# Mutating a nanobody against the putative phosphatase SixA

The target was SixA, a putative phosphohistidine phosphatase from Imperialibacter.

Target sequence: MVKKLLIVRHAEAGEADHGSKDIERYLTRSGQREAVHTGMYIKRHDLVPNLMVTSSAIRAFQTAQTIAEQIKYPAEEIQEDQELYDASVRIFLRIVNELDVNCQSVLFVGHNPTVSYMAELLTGETVGNMEPGSLVEIHFPMDSWKEVSQNTGKLIQYITPGQIEEDEHRPDN

Starting nanobody, numbered sequentially rather than by an antibody scheme: QVQLQESGGGLVQAGGSLRLSCAASGSISKFAFMGWYRQAPGKQREFVAISSGRYILYAGSVKGRFTISRDNAKNTVYLQMNSLEPEDTAVYYCNVLLLFDQYWGQGTQVTVSA

Backbone model:
């Protein structure tokens, strides 16, 4: 009965090598650590999605794959969507509206400013600029993703890798 | 501790083809990022192609002409380069990107004559 949407902003990425394009930027070491923290949080709080979808940018796919590893989601099942790289909020909403009715939970990895605008559009809540690697959890009391629209979602949480790191109890550290 | 060995470079006329290979020592996950970068004389290194499982990305300048592929049983990544142009002249580097670690090969020279 409840549809669950997780929105992740890709983790910190480096500048493109000179001569390389924006889509080719990849995560910094710090960004890789952020993605690990976010993945661990998802695992710990029983937020493992039925479906993972990511932008086609290297930094977004790396973020998704790192999260997938932490939550034991099969990497070969991660869906890439090229439209998420340059998505407007309207495009992002359409992608959500087209999700299979049997999908109960989905995680998207995308880019600012669109992921931040999408969270505010769907919930009517002020989230601000999502930090790299951060997670927004939104719940919809509905049976179909086609019903998802402005102000139909409840913001459950906004969590950053820094907050996760502060709260973690690490047995081997 | 991954060692990378590139091969397949050489001299070719414009319009020709070459196939580069890069064999990695030791076992590498099929989901590790393996790819190719290149550096032309007087220019900075630039991205060519990368793969991780079924995920593949090409630089715009090579899309449609180059094909990346892998043989995971051999821990080897390939770059099939077709319709070569003089602008493709560069040293081509194999790259493996693991969580927190990155490895580079020594490079193989590709020279495309007009």
């Amino acid at each position: 009965m409840v549809k669950k949407l997780l929105i992740v902003r890709h983790a910190e990425a480096g500048e493109a090598d000179h001569g390389s394009k924006d889509i080719e930027r990849y995560l910094t070491r710090s960004g890789q650590r952020e993605a690990v923290h976010t993945g661990m949080y998802i695992k710990r709080h029983d937020l493992v999605p039925n479906l993972m979808v990511t932008s086609s940018a290297i930094r977004a796919f790396q973020t998704a794959q790192t999260i997938a590893e932490q939550i034991k989601y099969p990497a070969e099942e991660i869906q890439e969507d090229q439209e998420l790289y340059d998505a407007s909020v309207r495009i992002f909403l359409r992608i959500v509206n087209e999700l299979d009715v049997n999908c109960q939970s989905v995680l998207f990895v995308g880019h600012n400013p669109t992921v931040s605008y999408m969270a505010e559009l769907l919930t009517g809540e002020t989230v601000g600029n999502m930090e790299p690697g951060s997670l927004v959890e939104i719940h919809f009391p509905m049976d179909s993703w086609k019903e998802v629209s402005q102000n139909t979602g409840k913001l459950i949480q906004y969590i950053t890798p820094g907050q996760i790191e502060e709260d973690e109890h690490r047995p081997d550290n | 501790q991954v060692q990378l060995q590139e091969s397949g470079g050489g001299l070719v006329q414009a319009g020709g083809s070459l196939r580069l290979s890069c064999a990695a020592s030791g076992s590498i996950s099929k989901f590790a990022f393996m790819g190719w970068y290149r550096q032309a004389p007087g220019k900075q290194r630039e991205f060519v192609a990368i793969s991780s499982g079924r995920y593949i990305l090409y630089a715009g300048s090579v899309k449609g002409r180059f094909t990346i592929s892998r043989d995971n049983a051999k821990n080897t990544v390939y770059l099939q380069m077709n319709s070569l142009e003089p602008e493709d002249t560069a040293v081509y580097y194999c790259n493996v990107l693991l969580l927190f670690d990155q490895y580079w090969g020594q490079g193989t020279q590709v020279t495309v004559s007009a």

All structures and effects on binding described here were computed, not measured.

## Leu99→Phe

Leu99, in the nanobody's CDR3 loop, rested against the target's Val36. When Leu99→Phe was introduced, the predicted complex was far weaker, and the starting design remained the running best.

The variant could not be placed reliably on the target, so its contacts were unknown. A rigid aromatic ring may have been too bulky for a spot that accommodated leucine.

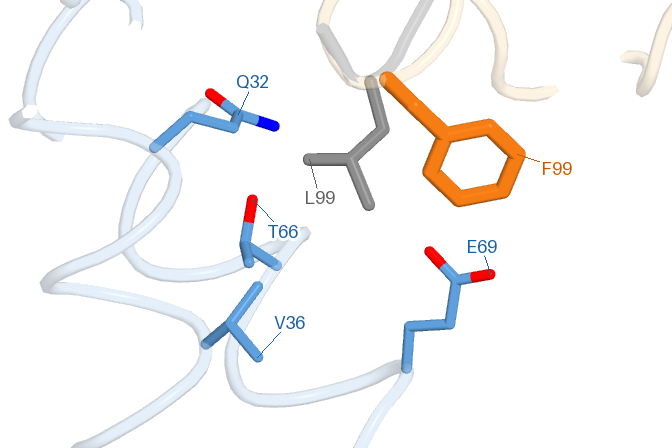
Leu99→Phe, with the old side chain in gray, the new one in orange, and target residues Gln32, Val36, Thr66 and Glu69 in blue. Only one of the repeated predictions is pictured each time, with dashes for its possible hydrogen bonds; only those that persist from model to model count as bonds in the text.

## Phe31→Leu

In CDR1, Phe31 lay against the target's Ala75 and Glu76 and made a backbone hydrogen bond to its Gln65. Predicted engagement of the target by the Phe31→Leu variant persisted essentially unchanged, and the mutation was not kept.

Leucine retained the hydrogen bond and the Ala75 contact but no longer reached Glu76. This suggested that the ring and its contact with Glu76 contributed little.

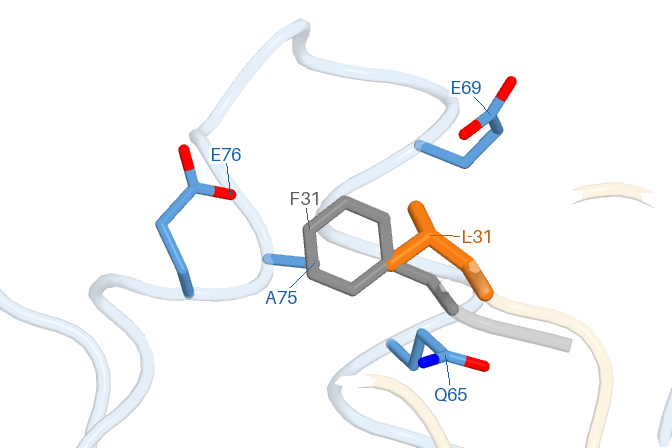
Phe31→Leu beside the target's Gln65, Glu69, Ala75 and Glu76.

## Leu57→Pro

Leu57 in CDR2 made hydrophobic contact with the target's Ile23 and Ile58. The prediction flagged Leu57→Pro as probably far looser than the running best, and it was dropped.

No dependable binding arrangement emerged. Proline has less reach than leucine, lacks a backbone NH and constrains the chain, so it could have disturbed both the packing and the local fold.

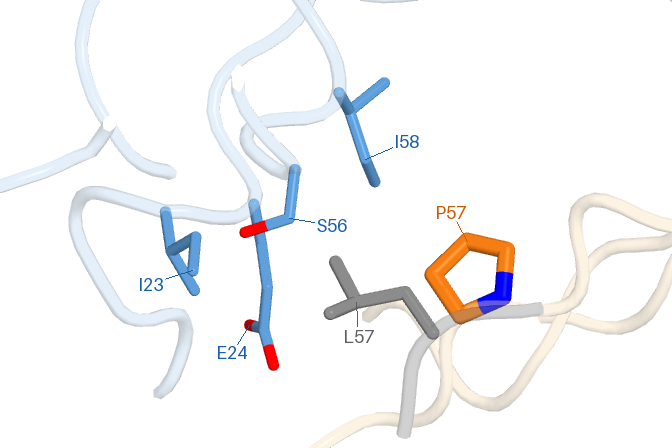
Leu57→Pro with target residues Ile23, Glu24, Ser56 and Ile58.

## Ala59→His

Ala59, also in CDR2, only grazed the target's Glu24. Compared with the running best, Ala59→His was predicted to reduce affinity sharply, so alanine stayed.

The modelled complex was too uncertain to interpret, and so faint an original contact did not explain the loss. There may simply have been no room for an imidazole ring.

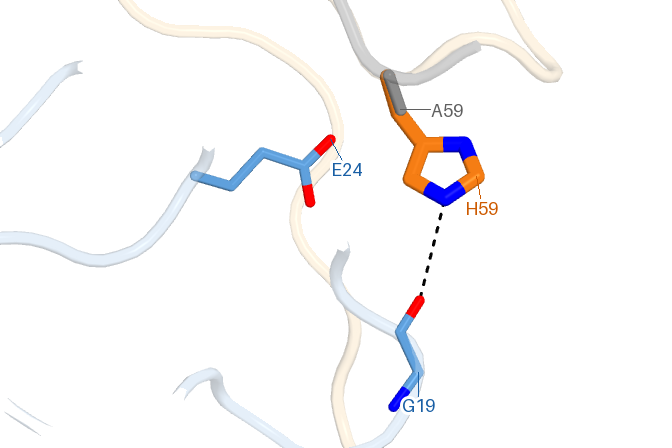
Ala59→His near the target's Gly19 and Glu24.

## Ile50→Leu

The CDR2 residue Ile50 leaned on Ile58, a helix residue of the target. Our model suggested that Ile50→Leu severely hindered recognition, and the running best stood.

The variant had no trustworthy placement. Because the two side chains are equal in size and similarly hydrophobic, shape was the likely cause: isoleucine branches at the beta carbon, next to the backbone, while leucine branches one carbon farther out.

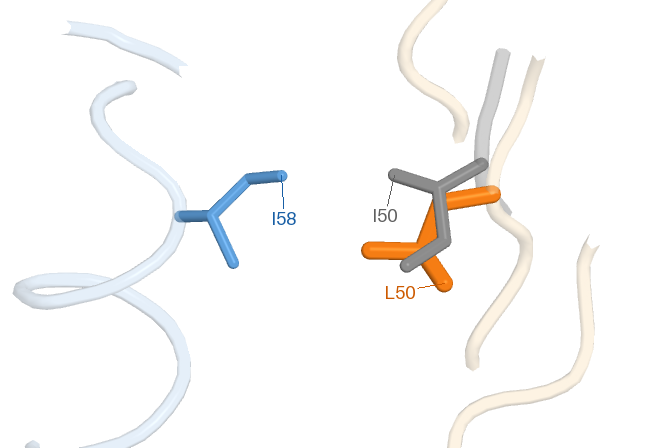
Ile50→Leu and the target's Ile58.

## Leu97→His

Leu97 in CDR3 lightly brushed the target's Tyr26 and Gln62. With Leu97→His in place, the computed complex was much weaker than the running best, and the mutation was discarded.

No reliable contacts could be assigned to the histidine. Its polar ring may have lacked hydrogen-bond partners in a partly buried position, or leucine may have helped to shape the loop.

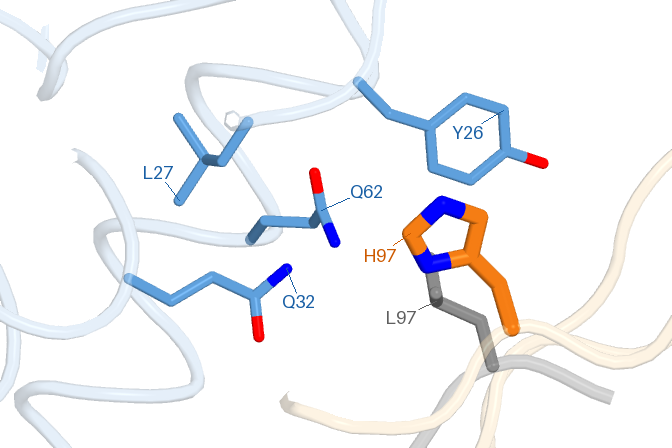
Leu97→His among target residues Tyr26, Leu27, Gln32 and Gln62.

## Phe100→Glu

Phe100 of CDR3 lay along a target helix, touching Arg29, Gln32 and Arg33, with backbone hydrogen bonds to Arg29 and Gln32. Modelled engagement by the Phe100→Glu variant waned drastically, leaving the running best in place.

Glutamate might seem a natural partner for arginines, but no convincing complex formed in the prediction. The helix probably offered a surface for a broad ring to cover, which an exposed charge pair could not replace.

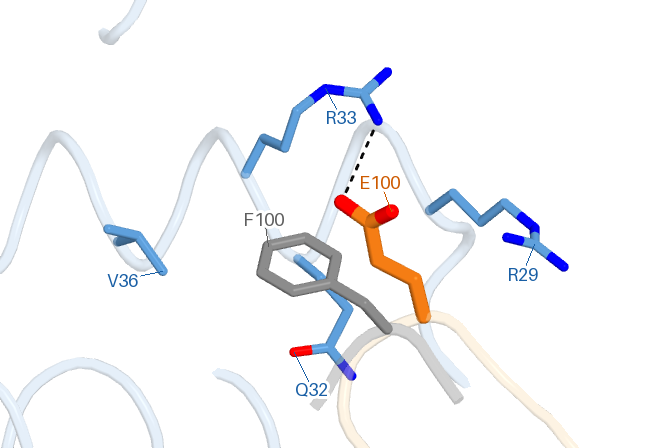
Phe100→Glu alongside the target's Arg29, Gln32, Arg33 and Val36.

## Leu57→Lys

Leu57→Lys put a positive charge on the CDR2 position that touched the target's Ile23 and Ile58. It was flagged in the prediction as probably much looser than the running best and was set aside.

The nanobody's position became uncertain, despite acidic target residues nearby. Lysine lacks proline's backbone constraints, so the simplest reading of both results was that the target's isoleucines needed a well-fitted hydrophobic partner.

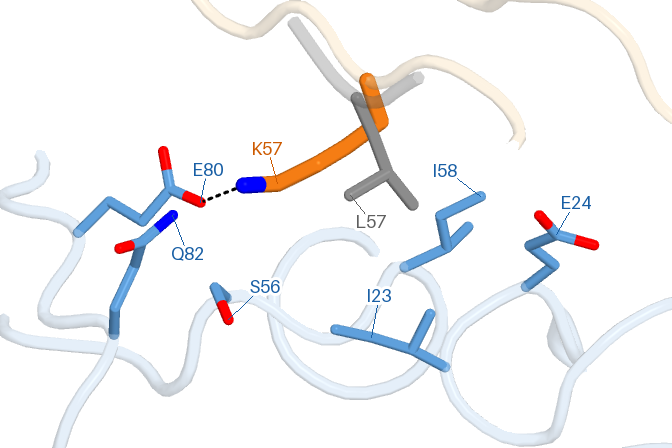
Leu57→Lys with the target's Ile23, Glu24, Ile58 and Glu80.

## Tyr55→Glu

Tyr55 in CDR2 hydrogen-bonded to the backbone of the target's Ser56 and nestled against its Phe61 and Glu80. Relative to the running best, Tyr55→Glu was predicted to lower affinity greatly, and tyrosine was retained.

The variant yielded no credible binding mode. Glutamate removed the ring and hydroxyl together and may also have been repelled by Glu80, effects that this mutation could not separate.

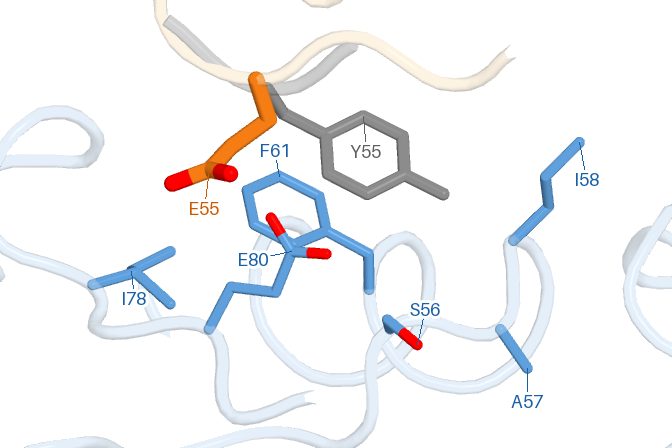
Tyr55→Glu laid onto the earlier design's pose, with target residues Ser56, Ile58, Phe61 and Glu80.

## Ser52→Asp

Ser52, another CDR2 residue, formed a hydrogen bond with the target's Gln65. Our model suggested that Ser52→Asp strongly impaired recognition, so the starting design was still the running best.

The resulting geometry was unreliable. Unlike serine's hydroxyl, a charged aspartate side chain cannot donate a hydrogen bond, and shielding it from water near the target's Phe61 may have been costly.

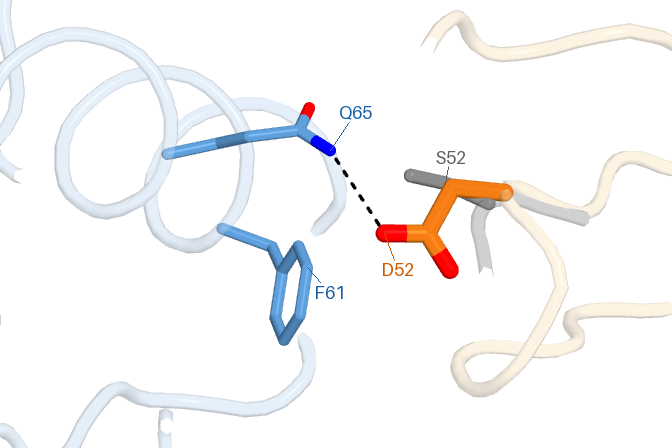
Ser52→Asp next to the target's Phe61 and Gln65.

## Ile50→Val

Ile50→Val trimmed one carbon from the CDR2 side chain that met the target's Ile58. When it was introduced, the predicted complex was tighter, and this variant became the running best.

Val50 still touched Ile58, while the nanobody's Phe33 lost its contact with the target's Gln65, so the contacts alone did not explain the gain. Taken with the leucine result, it suggested a snug site that favored beta branching and slightly less bulk.

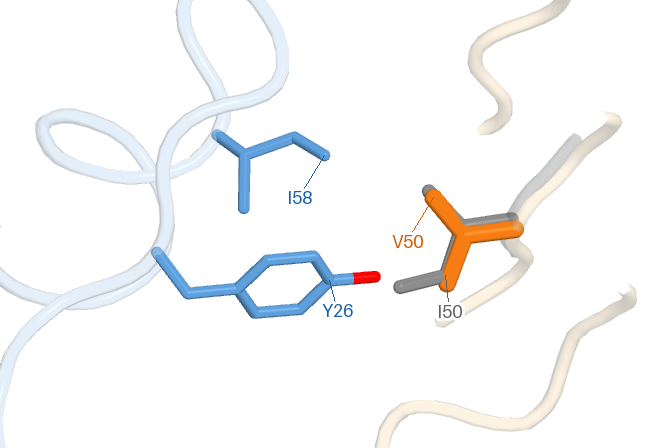
Ile50→Val with target residues Tyr26 and Ile58.

## Gln102→Met

Gln102 in CDR3 had no consistent contact with the target. With Gln102→Met added to the Val50 design, predicted engagement intensified, and both mutations were carried forward.

Met102 settled against Tyr26 in a target loop. Methionine's flexible, sulfur-containing side chain pairs well with aromatic rings, so this added packing was a plausible source of the gain.

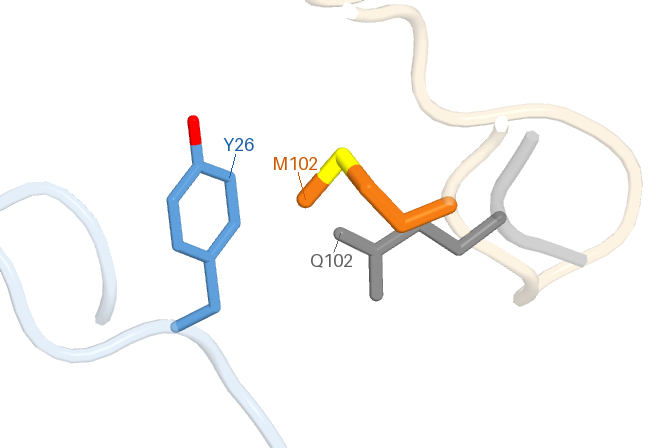
Gln102→Met and the target's Tyr26.

## Phe31→Asn

In the running best, Phe31 of CDR1 touched the target's Ala75 and kept its backbone hydrogen bond to Gln65. The prediction flagged Phe31→Asn as probably tighter, and it joined Val50 and Met102 in the running best.

Asn31 preserved the hydrogen bond but gave up the Ala75 contact. As with leucine, the ring appeared dispensable. No new contact accounted for the improvement, though a small polar residue may have better suited the loop's shape or its exposure to water.

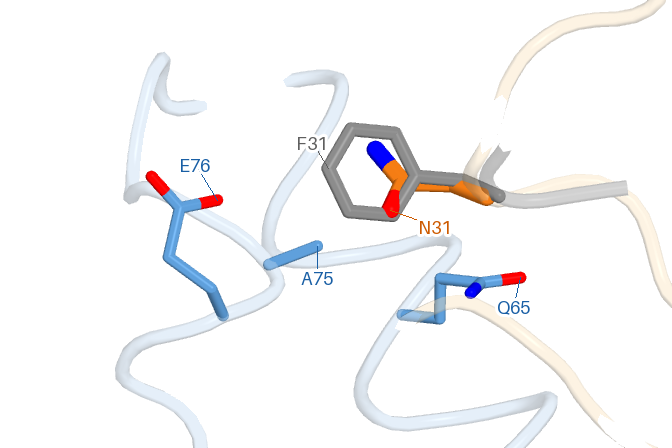
Phe31→Asn near target residues Gln65, Ala75 and Glu76.

## Phe33→Trp

Phe33 in CDR1 now sat among the target's Tyr26, Phe61 and Gln62. Compared with the running best, Phe33→Trp was predicted to reduce affinity, and it was not adopted.

Tryptophan kept those partners, reached the target's Ile58 and Gln65, and hydrogen-bonded to the latter. The extra contacts did not translate into a better fit, perhaps because the larger ring crowded its neighbors.

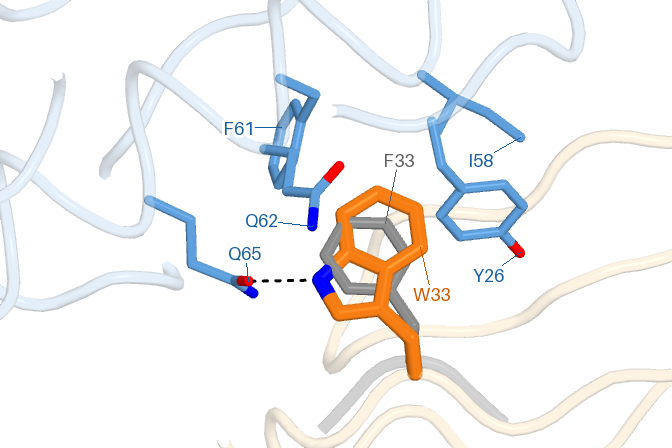
Phe33→Trp among the target's Tyr26, Ile58, Phe61, Gln62 and Gln65.

## Phe33→Gly

Phe33→Gly removed the same CDR1 side chain from its place against the target's Tyr26, Phe61 and Gln62. Our model suggested that this greatly hindered recognition, and phenylalanine stayed.

No well-defined complex was predicted. Glycine probably left a cavity and loosened the backbone. Together with the tryptophan result, this pointed to a space about the size of a phenyl ring.

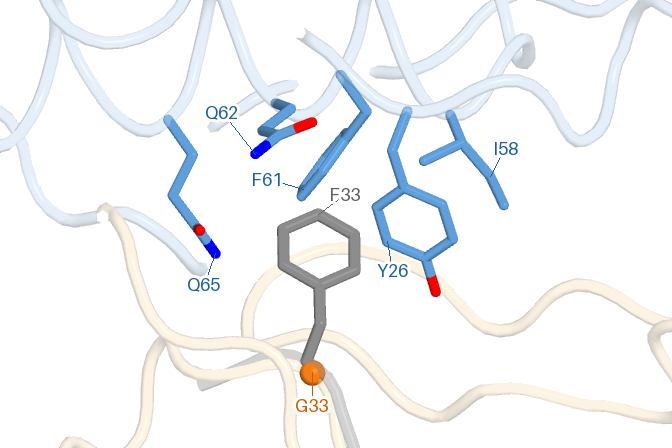
Phe33→Gly superimposed on the earlier design's pose, with target residues Tyr26, Ile58, Phe61, Gln62 and Gln65.

## Phe31→Asn + Ile50→Val + Gln102→Met

The best design overall carried Phe31→Asn + Ile50→Val + Gln102→Met. It was predicted to bind far better than the starting nanobody, and its interface was modelled with confidence.

Final sequence: QVQLQESGGGLVQAGGSLRLSCAASGSISKNAFMGWYRQAPGKQREFVAVSSGRYILYAGSVKGRFTISRDNAKNTVYLQMNSLEPEDTAVYYCNVLLLFDMYWGQGTQVTVSA

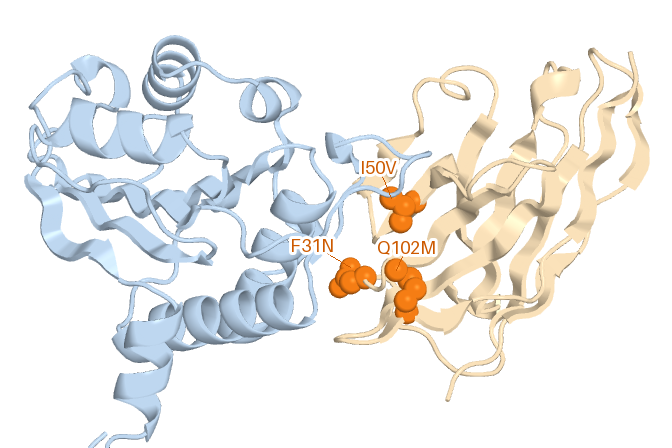
The whole final complex, with the target in pale blue, the nanobody in pale orange, and the side chains of Asn31, Val50 and Met102 as orange spheres.

## What this target wanted from a binder

The predictions favored closely fitted hydrophobic side chains around the target's Ile58, supplied by the nanobody's framework Phe47 and by Val50, Tyr55 and Leu57 in CDR2. Binder position 50 did best with a small beta-branched residue, and position 57 with leucine. Aromatic rings were favored at binder positions 33 and 55, against the target's Phe61, and at position 100, along the helix bearing Arg29, Gln32 and Arg33. The target's Tyr26 offered further packing to the nanobody's Phe33, Leu97 and Met102.

Polar contacts complemented this packing. The nanobody's Ser52 and the backbone of its Asn31 hydrogen-bonded to the target's Gln65, with no need for a large side chain at position 31, while its Tyr55 bonded to the target backbone. Binder Asp101 formed a salt bridge with target Arg29, although neither it nor the framework contacts were tested by mutation.

The predictions disfavored the charged replacements tried at binder positions 52, 55, 57 and 100, along with proline at 57, leucine at 50, histidine at 59 or 97, and phenylalanine at 99. At position 33, they preferred phenylalanine to both a larger ring and an empty space. Overall, they favored preserving the aromatic core, adjusting its fit in small steps and adding nonpolar contact where the target had room for it.